# Editing a minibinder against a Sphingomonas DUF302 protein

The target is a DUF302 domain-containing protein from Sphingomonas.

Target sequence: MLDEPQQTATVADAPGFVVEPFDGEKLHRLVPAGFDTVVARLSDSLGRLSADEVNVIAADADGHEAFRATVQARLGSSGFIILGVIDHGAWLALFGHPGRLERWFVGNPLIAETMIAEDRVAGLFAPVELLLDEVGPEATRITIVRPSTLIGGGRSATLDRIIAMLDAKVLALIASAG

Starting binder: HKEEESEEEKEREKIKKIMKKINNLFDEFLELYYKDKKNGDKSDFEEALDKLLEKFEEAAEVLENQ

Folding the sequences together gives this model.
């Protein structure tokens, strides 16, 4: 009888790590409008407050009530702020890849606190990320990963409920673009 | 004189109203959350949260019918 060769099915995938697998959902929405129109529609409902400005507000606040009031006053009608943008399209154009491609960081520190208080790993996925892709002169694709597939996972019933509400809030923002 | 709005403009205005409703519902949640964090009656908070979730789901269904 031939000895069957020892096969290791194990690739050393993350020695010294605790692995938490999850099933994510990418959501794609094709908006039949040009990129600048979609940007204008989203921007009309977003406040603007960079991550550095949030840190300054926190350093200056006398307690969480003062911080919450200051942040609340800066939110857009969507209940979100834009904290930053990565402009992929600007450097991709140098490689001969036309079209705009922007990664937006959109969030609300008051919502983030409610999630992070339940699970600090939620801080990896707050703010939420939107990818705006100029697929044509009258066609813009918005892509997200559904927040409820990134955050939670049955660890806390309270967190799961907060995340379901966050999903609805993010989808409403994206729907407002067209 | 009244001008008839375009179908696209009416739909966008409807969605903006739903977005505002969802934001207002989230603001209600935050008020409950920070009140409960201070006062600690978990069963009243959980019941109020369940009712807010129902309103969120109703608003989300309107969006899905778009």
């Amino acid at each position: 009888m031939l000895d069957e060769p020892q096969q290791t099915a194990t690739v050393a995938d993350a020695p010294g790590f605790v692995v938490e697998p999850f099933d994510g959902e990418k959501l794609h929405r094709l908006v039949p409008a040009g990129f600048d129109t979609v940007v204008a529609r989203l921007s009309d409902s977003l406040g603007r407050l960079s991550a550095d400005e949030v840190n300054v507000i926190a350093a200056d606040a006398d307690g969480h009530e003062a911080f919450r009031a200051t942040v609340q006053a800066r939110l857009g009608s969507s209940g979100f702020i834009i904290l930053g943008v990565i402009d992929h399209g600007a450097w991709l154009a140098l490689f001969g890849h036309p079209g705009r491609l922007e990664r937006w960081f959109v969030g609300n520190p008051l919502i983030a606190e409610t999630m992070i208080a339940e699970d600090r790993v939620a801080g990896l996925f707050a703010p939420v990320e939107l990818l705006l892709d100029e697929v044509g002169p009258e066609a813009t694709r918005i892509t997200i990963v559904r927040p409820s597939t990134l955050i939670g996972g049955g660890r806390s019933a309270t967190l799961d409920r907060i995340i379901a509400m966050l999903d609805a809030k993010v989808l409403a923002l994206i729907a407002s673009a067209g | 004189h009244k001008e008839e709005e375009s179908e696209e403009e009416k739909e966008r205005e409807k969605i903006k109203k739903i977005m505002k409703k969802i934001n207002n519902l989230f603001d209600e949640f935050l008020e409950l959350y920070y009140k409960d964090k201070k006062n600690g009656d978990k069963s009243d908070f959980e019941e109020a949260l369940d009712k807010l979730l129902e309103k969120f789901e109703e608003a989300a269904e309107v969006l899905e019918n778009q």

Every structure and every effect on binding described here is computed rather than measured.

## Mutant 1

Q: The starting binder is our first baseline, the design to beat. Its Met19 rests against target Ser45, Ser78, Ala172, Leu173 and Ser176, while its Tyr33 and Lys37 hold target Glu113 by a hydrogen bond and a salt bridge. Is changing methionine 19 to glutamine, tyrosine 33 to glutamate and lysine 37 to histidine a gain in predicted affinity?

A: No, it reduces predicted affinity. Gln19 keeps only Ser78 and Ala172, His37 makes no lasting contact, and Glu33 puts a negative charge beside Glu113. Repulsion plausibly contributes, though the three edits are not separated here.

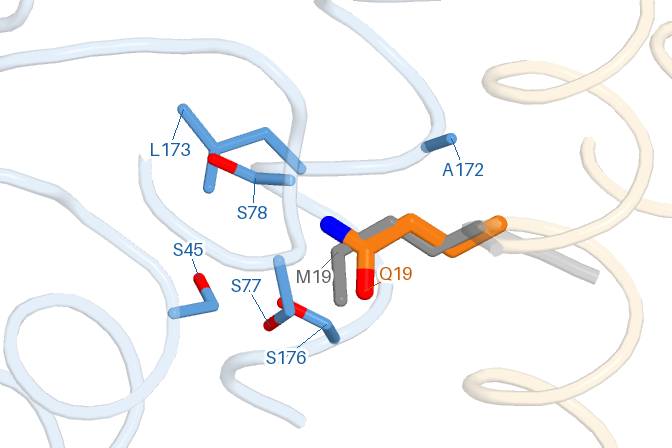
Methionine 19 to glutamine near target Ser78 and Ala172, with the old side chain gray, the new one orange and target residues blue. Throughout, dashed lines are the polar contacts of just the one model drawn; the text goes by what most predictions agree on, which may be fewer bonds.

## Mutant 2

Q: Binder Tyr33 lies against target Thr114 as well as bonding to Glu113. So if I change only tyrosine 33 to threonine, does predicted binding go down?

A: Yes, it drops in the model. Thr33 just grazes Thr114, and binder Tyr34 trades its hydrogen bond to Glu113 for one to target Glu65. Threonine is probably too short to stand in for the ring.

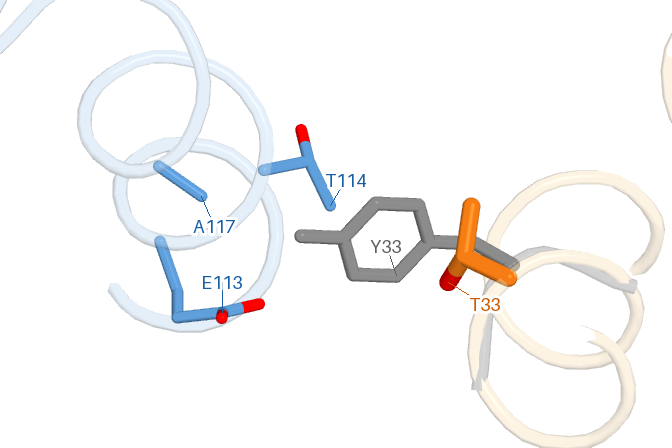
Tyrosine 33 to threonine, with target Glu113, Thr114 and Ala117.

## Mutant 3

Q: Binder Tyr34 leans on target Arg68 and hydrogen-bonds to Glu113. Does the tyrosine 34 to leucine mutant retain less predicted affinity than the baseline?

A: Yes, it is predicted to retain less. Leu34 still meets Arg68 but has no hydroxyl to offer Glu113, and binder Tyr33 loses its bond to that glutamate too. Nonpolar contact alone seems insufficient here.

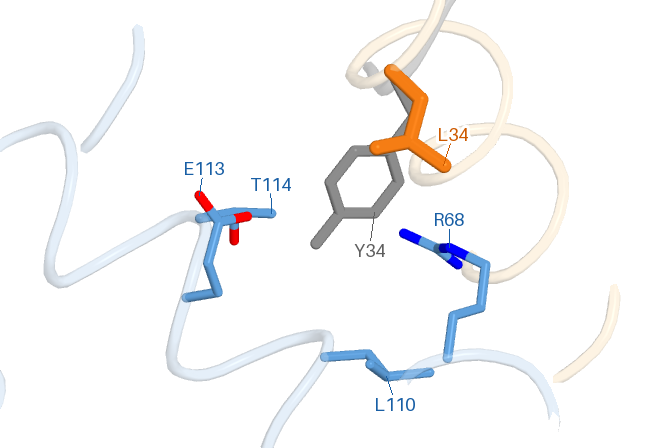
Tyrosine 34 to leucine, with target Arg68 and Glu113.

## Mutant 4

Q: Binder Asn23 touches target Ser78 and hydrogen-bonds to Lys169 and the backbone of Ser77. In the model, does asparagine 23 to aspartate tighten or loosen the complex?

A: Neither; the modelled complex is about as tight, and Asn23 stays. Aspartate forms a salt bridge with Lys169 but loses the backbone bond, as its charged side chain has no hydrogen to donate. The gain and loss may cancel.

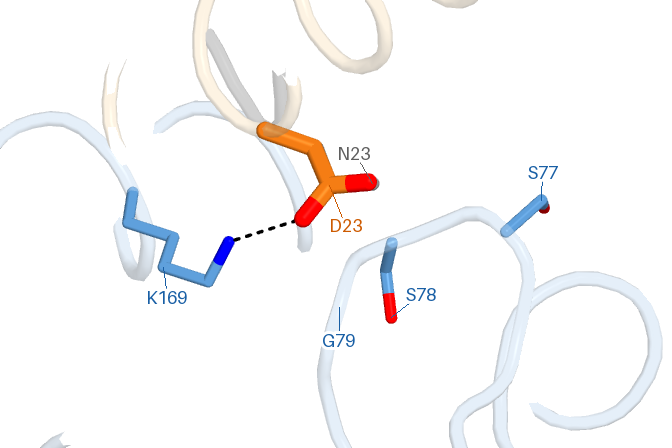
Asparagine 23 to aspartate, with target Ser77, Ser78 and Lys169.

## Mutant 5

Q: On the binder's second helix, Leu63 contacts target Ala172. Would leucine 63 to phenylalanine hurt how this binder sticks?

A: No, the prediction shows no real effect, so Leu63 stays. The ring also reaches target Leu171 and Ala175, but the wider contact brings no clear benefit.

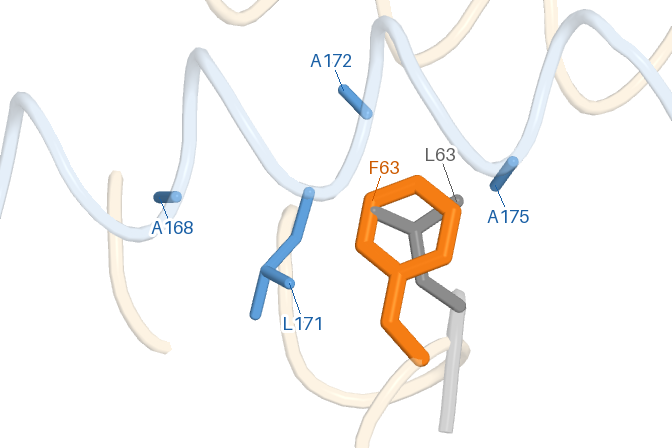
Leucine 63 to phenylalanine, with target Leu171, Ala172 and Ala175.

## Mutant 6

Q: Binder Arg12 sits by the like-charged target Arg41, binder Glu46 bonds to target Thr158 and Arg161, and binder Phe56 covers target Met165. Does changing arginine 12 to serine, glutamate 46 to glutamine and phenylalanine 56 to glutamate gain affinity in the model?

A: No, it sharply reduces predicted affinity. Ser12 lets go of the target, Gln46 only brushes Arg161, and Glu56 lies against target Ala164 and Met165. A charge on that nonpolar surface is probably costly, though the lost Glu46 bonds may also matter.

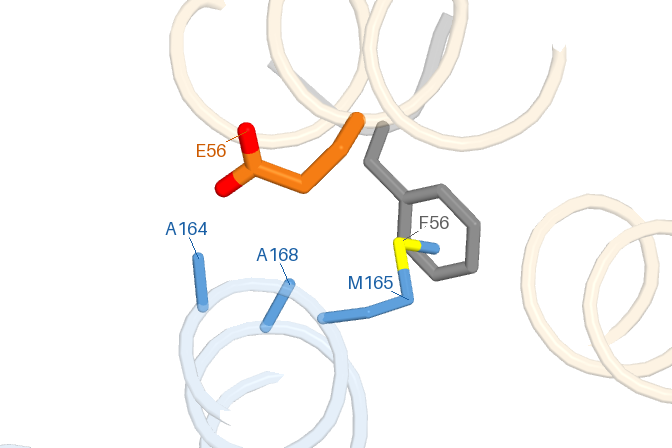
Phenylalanine 56 to glutamate, with target Ala164, Met165 and Ala168.

## Mutant 7

Q: Ile22, on the binder's first helix, nestles against target Ala168 and Lys169. So if I change isoleucine 22 to glycine, does predicted binding go down?

A: Yes, it is expected to drop. Gly22 has no side chain to fill the space, and binder Phe26 also loses touch with Lys169. Lost packing is a likely cause, and glycine tends to destabilize helices as well.

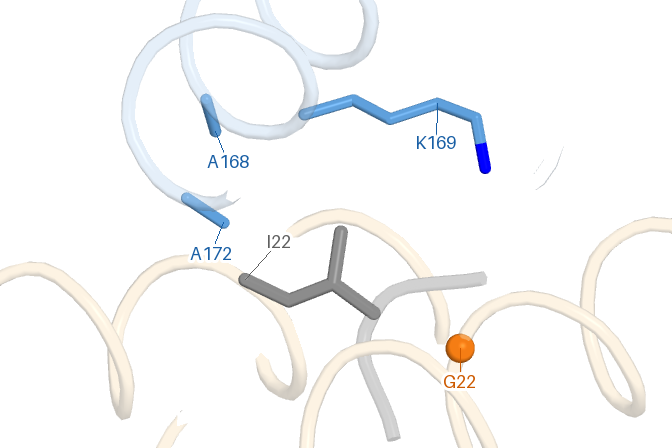
Isoleucine 22 to glycine, with target Ala168 and Lys169.

## Mutant 8

Q: Binder Leu30 touches target Leu110. Does the leucine 30 to phenylalanine mutant retain less predicted affinity than the baseline?

A: No, it is predicted to hold more, and it becomes the baseline. Phe30 spans target Leu110, Ile111 and Thr114. The larger ring appears to fill this mostly nonpolar patch better, even though binder Glu46 loses its salt bridge to target Arg161.

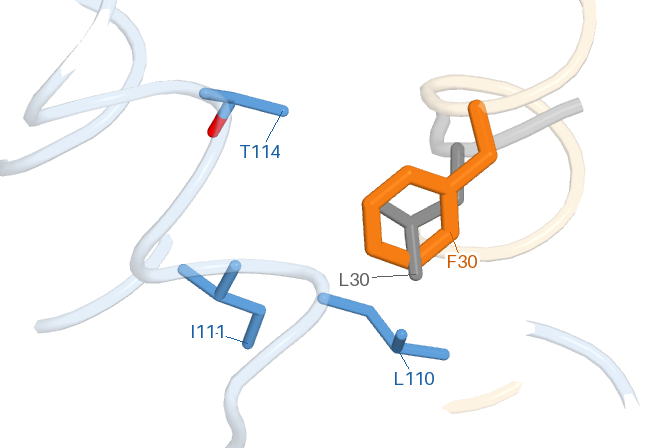
Leucine 30 to phenylalanine, with target Leu110, Ile111 and Thr114.

## Mutant 9

Q: Glu8, early in the binder's first helix, has no stable contact with the target. In the model, does glutamate 8 to tryptophan tighten or loosen the complex?

A: Neither; modelled binding is essentially unchanged, so the baseline stands. Trp8 reaches target Arg41, Ser176, Ala177 and Gly178. Contacts at this edge of the site may be worth little on their own.

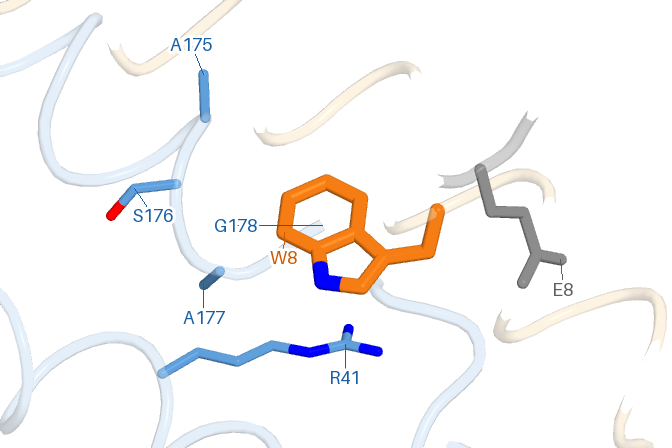
Glutamate 8 to tryptophan, with target Arg41, Ser176, Ala177 and Gly178.

## Mutant 10

Q: Binder Glu8 and Glu11 have no regular partners on the target, while binder Leu49 meets target Arg161 and Met165. Would glutamate 8 to tryptophan, glutamate 11 to histidine and leucine 49 to isoleucine together hurt how the binder sticks?

A: No, they are predicted to help, actually, and all three join the baseline. Trp8 lies against target Arg41 and Ala177, His11 hydrogen-bonds to the backbone of target Ala175 and touches Gly178, and Ile49 keeps only Arg161. Since Trp8 alone changes little, the gain probably needs one or both of the other edits.

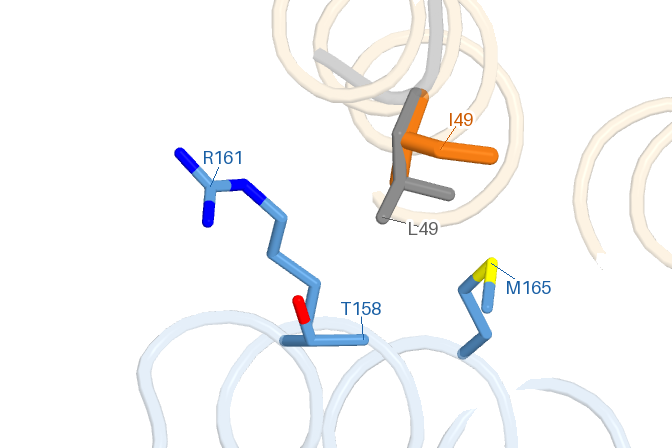
Leucine 49 to isoleucine, with target Thr158, Arg161 and Met165.

## Mutant 11

Q: Binder Trp8 contacts target Arg41 and Ala177, binder Asp27 has no steady partner, and binder Leu53 meets target Arg161 and Ala164. Is changing tryptophan 8 to tyrosine, aspartate 27 to glutamine and leucine 53 to tyrosine a gain in predicted affinity?

A: No, predicted affinity falls. Tyr8 gains a hydrogen bond to the backbone of target Ser176, Gln27 skims target Gln72, and Tyr53 keeps leucine's partners. However, binder Ala60 and Glu64 lose their contacts, so the bulkier Tyr53 may be shifting the second helix.

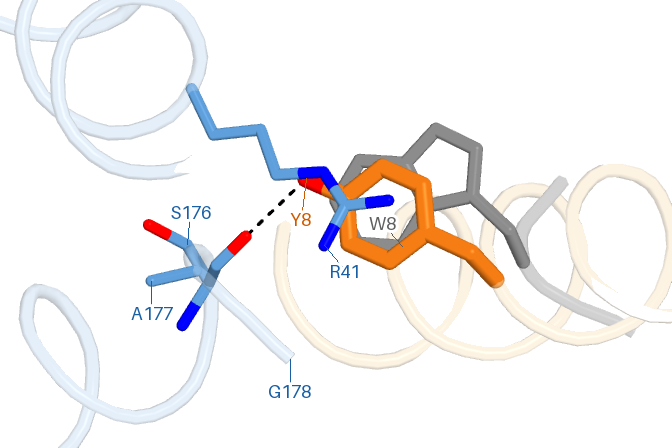
Tryptophan 8 to tyrosine, with target Arg41, Ser176 and Gly178.

## Mutant 12

Q: Binder Asn23 bonds to target Ser77 and Lys169, binder Ile49 touches target Arg161, and binder Phe56 covers target Met165 and Ala168. So if I introduce asparagine 23 to serine, isoleucine 49 to aspartate and phenylalanine 56 to tyrosine, does predicted binding go down?

A: Yes, it drops steeply in the model. Ser23 loses both hydrogen bonds, Asp49 adds a salt bridge to Arg161, and Tyr56 keeps the same neighbors. The lost bonds and the cost of burying polar groups may outweigh the new bridge.

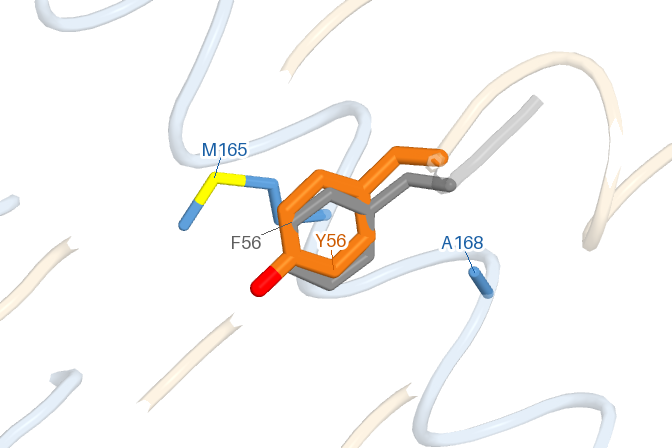
Phenylalanine 56 to tyrosine, with target Met165 and Ala168.

## Mutant 13

Q: Binder Ile49 rests on target Arg161. Does the isoleucine 49 to phenylalanine mutant retain less predicted affinity than the baseline?

A: Yes, it retains less in the model. Phe49 adds contact with target Met165 and binder Glu46 regains its salt bridge, but binder Leu53 loses target Ala164. The contacts do not clearly explain the result; the ring may crowd its neighbors.

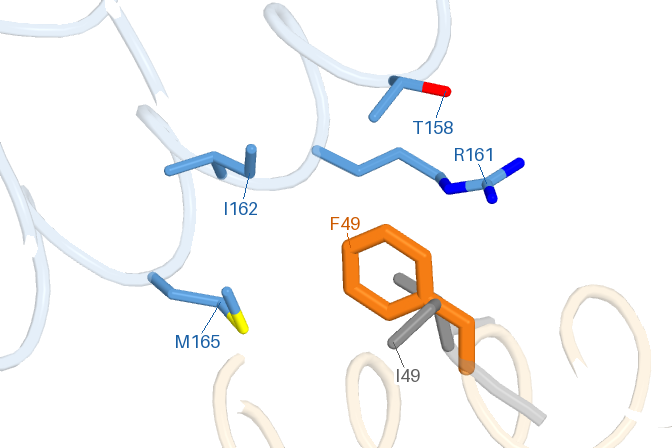
Isoleucine 49 to phenylalanine, with target Arg161 and Met165.

## Mutant 14

Q: Binder Lys42 grazes target Thr158, binder Phe56 covers target Met165 and Ala168, and binder Leu63 meets target Leu171 and Ala172. In the model, do lysine 42 to serine, phenylalanine 56 to tryptophan and leucine 63 to methionine tighten or loosen the complex?

A: They loosen the modelled complex greatly. Ser42 makes no lasting contact. Trp56 and Met63 keep their predecessors' partners, yet binder Leu53, Ala60 and Glu64 lose packing against target Ala164, Ala168 and Leu171, respectively. Tryptophan may wedge the helices apart, but it is not tested alone.

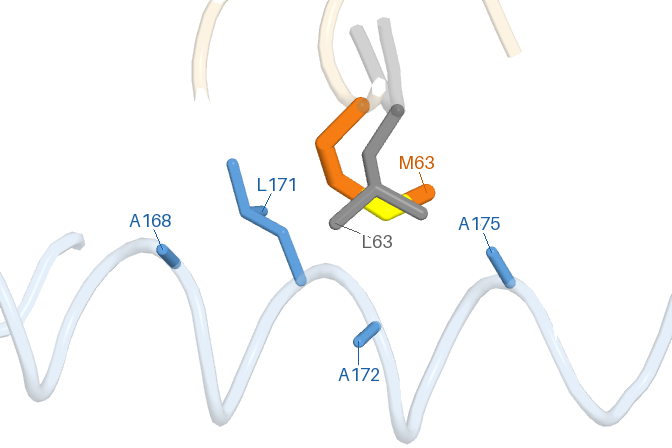
Leucine 63 to methionine, with target Leu171 and Ala172.

## Mutant 15

Q: Binder Ile15 sits against target Ala175 and Ser176. Would isoleucine 15 to valine hurt how this binder sticks?

A: No, no real effect is expected, and Ile15 stays. Valine reaches the same residues, so isoleucine's extra carbon seems dispensable.

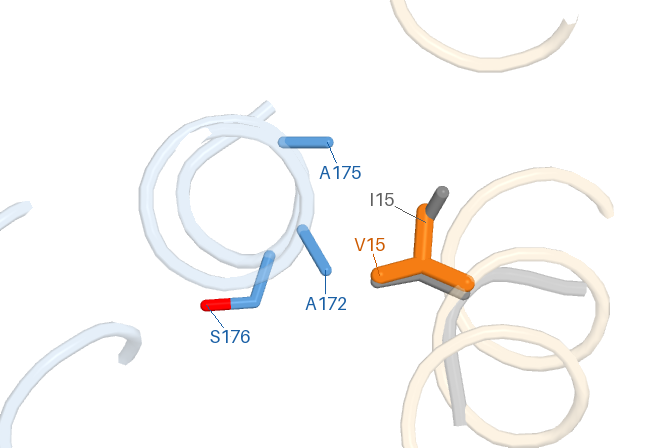
Isoleucine 15 to valine, with target Ala175 and Ser176.

## Mutant 16

Q: Binder His11 bonds to the backbone of target Ala175, binder Leu53 touches target Arg161 and Ala164, and binder Glu64 forms a salt bridge with target Arg146. Does changing histidine 11 to asparagine, leucine 53 to phenylalanine and glutamate 64 to tyrosine gain affinity in the model?

A: No, it greatly reduces predicted affinity. Asn11 disengages, Tyr64 keeps contact with target Leu171 but loses the salt bridge, and Phe53 adds target Met165. Binder Ala60 leaves target Ala168, as it does in the mutant carrying Tyr53. Lost polar bonds and added bulk could both contribute.

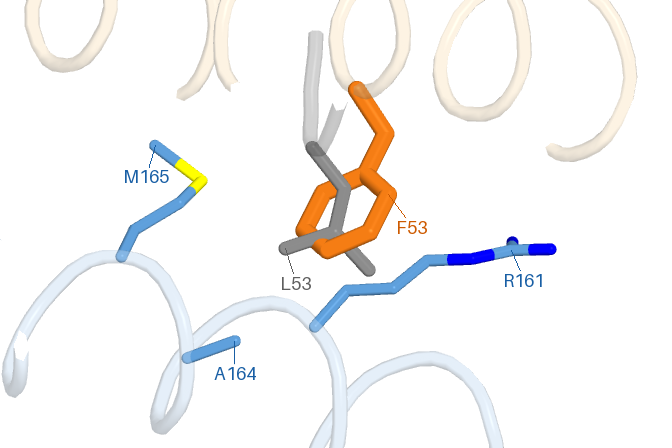
Leucine 53 to phenylalanine, with target Arg161, Ala164 and Met165.

## Mutant 17

Q: Binder Ala60 fits against target Ala168. So if I change alanine 60 to glycine, does predicted binding go down?

A: No, it holds about steady in the model, and Ala60 stays. Gly60 only brushes target Ala168 and Leu171. The methyl group apparently adds little, so its lost contact in earlier mutants is more likely a symptom than a cause.

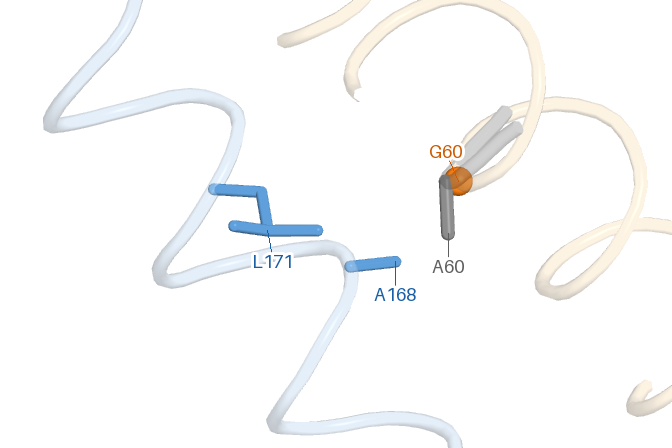
Alanine 60 to glycine, with target Ala168 and Leu171.

## Mutant 18

Q: Binder Met19 now touches target Ser78 and Ala172. Does the methionine 19 to glutamine mutant retain less predicted affinity than the baseline?

A: No, it is predicted to retain about the same, and Met19 stays. Glutamine, similar in length, keeps both contacts. This points to the edits at positions 33 and 37 as the trouble in mutant 1, although the baseline has changed since then.

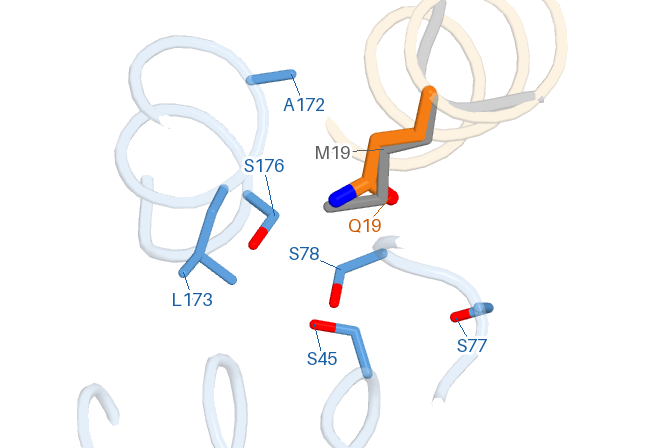
Methionine 19 to glutamine, with target Ser78 and Ala172.

## What the predictions favor

The best design is mutant 10, which is predicted to bind far better than the start and has a confidently modelled interface. It carries glutamate 8 to tryptophan, glutamate 11 to histidine, leucine 30 to phenylalanine and leucine 49 to isoleucine.

Final binder: HKEEESEWEKHREKIKKIMKKINNLFDEFFELYYKDKKNGDKSDFEEAIDKLLEKFEEAAEVLENQ

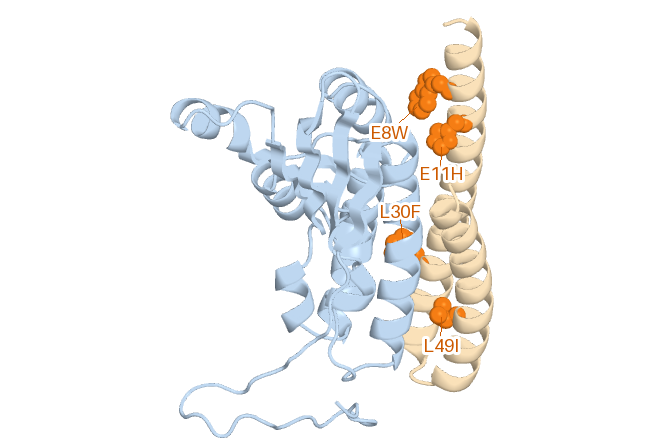
The final complex, with the target pale blue, the binder pale orange and the side chains that differ from the start as orange spheres.

The predictions favor a nonpolar core, with binder Ile22, Phe26, Phe29 and Phe56 against the target helix bearing Met165, Ala168 and Lys169. Beside it, phenylalanine at binder position 30 covers target Leu110, Ile111 and Thr114, the only gain traced to a single edit. On the binder's second helix, medium aliphatic side chains appear to suit positions 49 and 53.

Around the core, the models favor matched polar partners: binder Tyr33, Tyr34 and Lys37 around target Glu113, asparagine or aspartate at binder position 23 for target Lys169, and probably binder His11 and Glu64 for the target's Ala175 backbone and Arg146. Binder positions 15, 19, 60 and 63 tolerate the single edits tried.

The predictions argue against stripping the side chain from binder position 22, shortening the tyrosines at 33 and 34, or placing a ring at 49. Less certainly, since the evidence comes from combined edits, they disfavor negative charge near target Glu113 or Met165 and extra bulk at binder positions 53 and 56.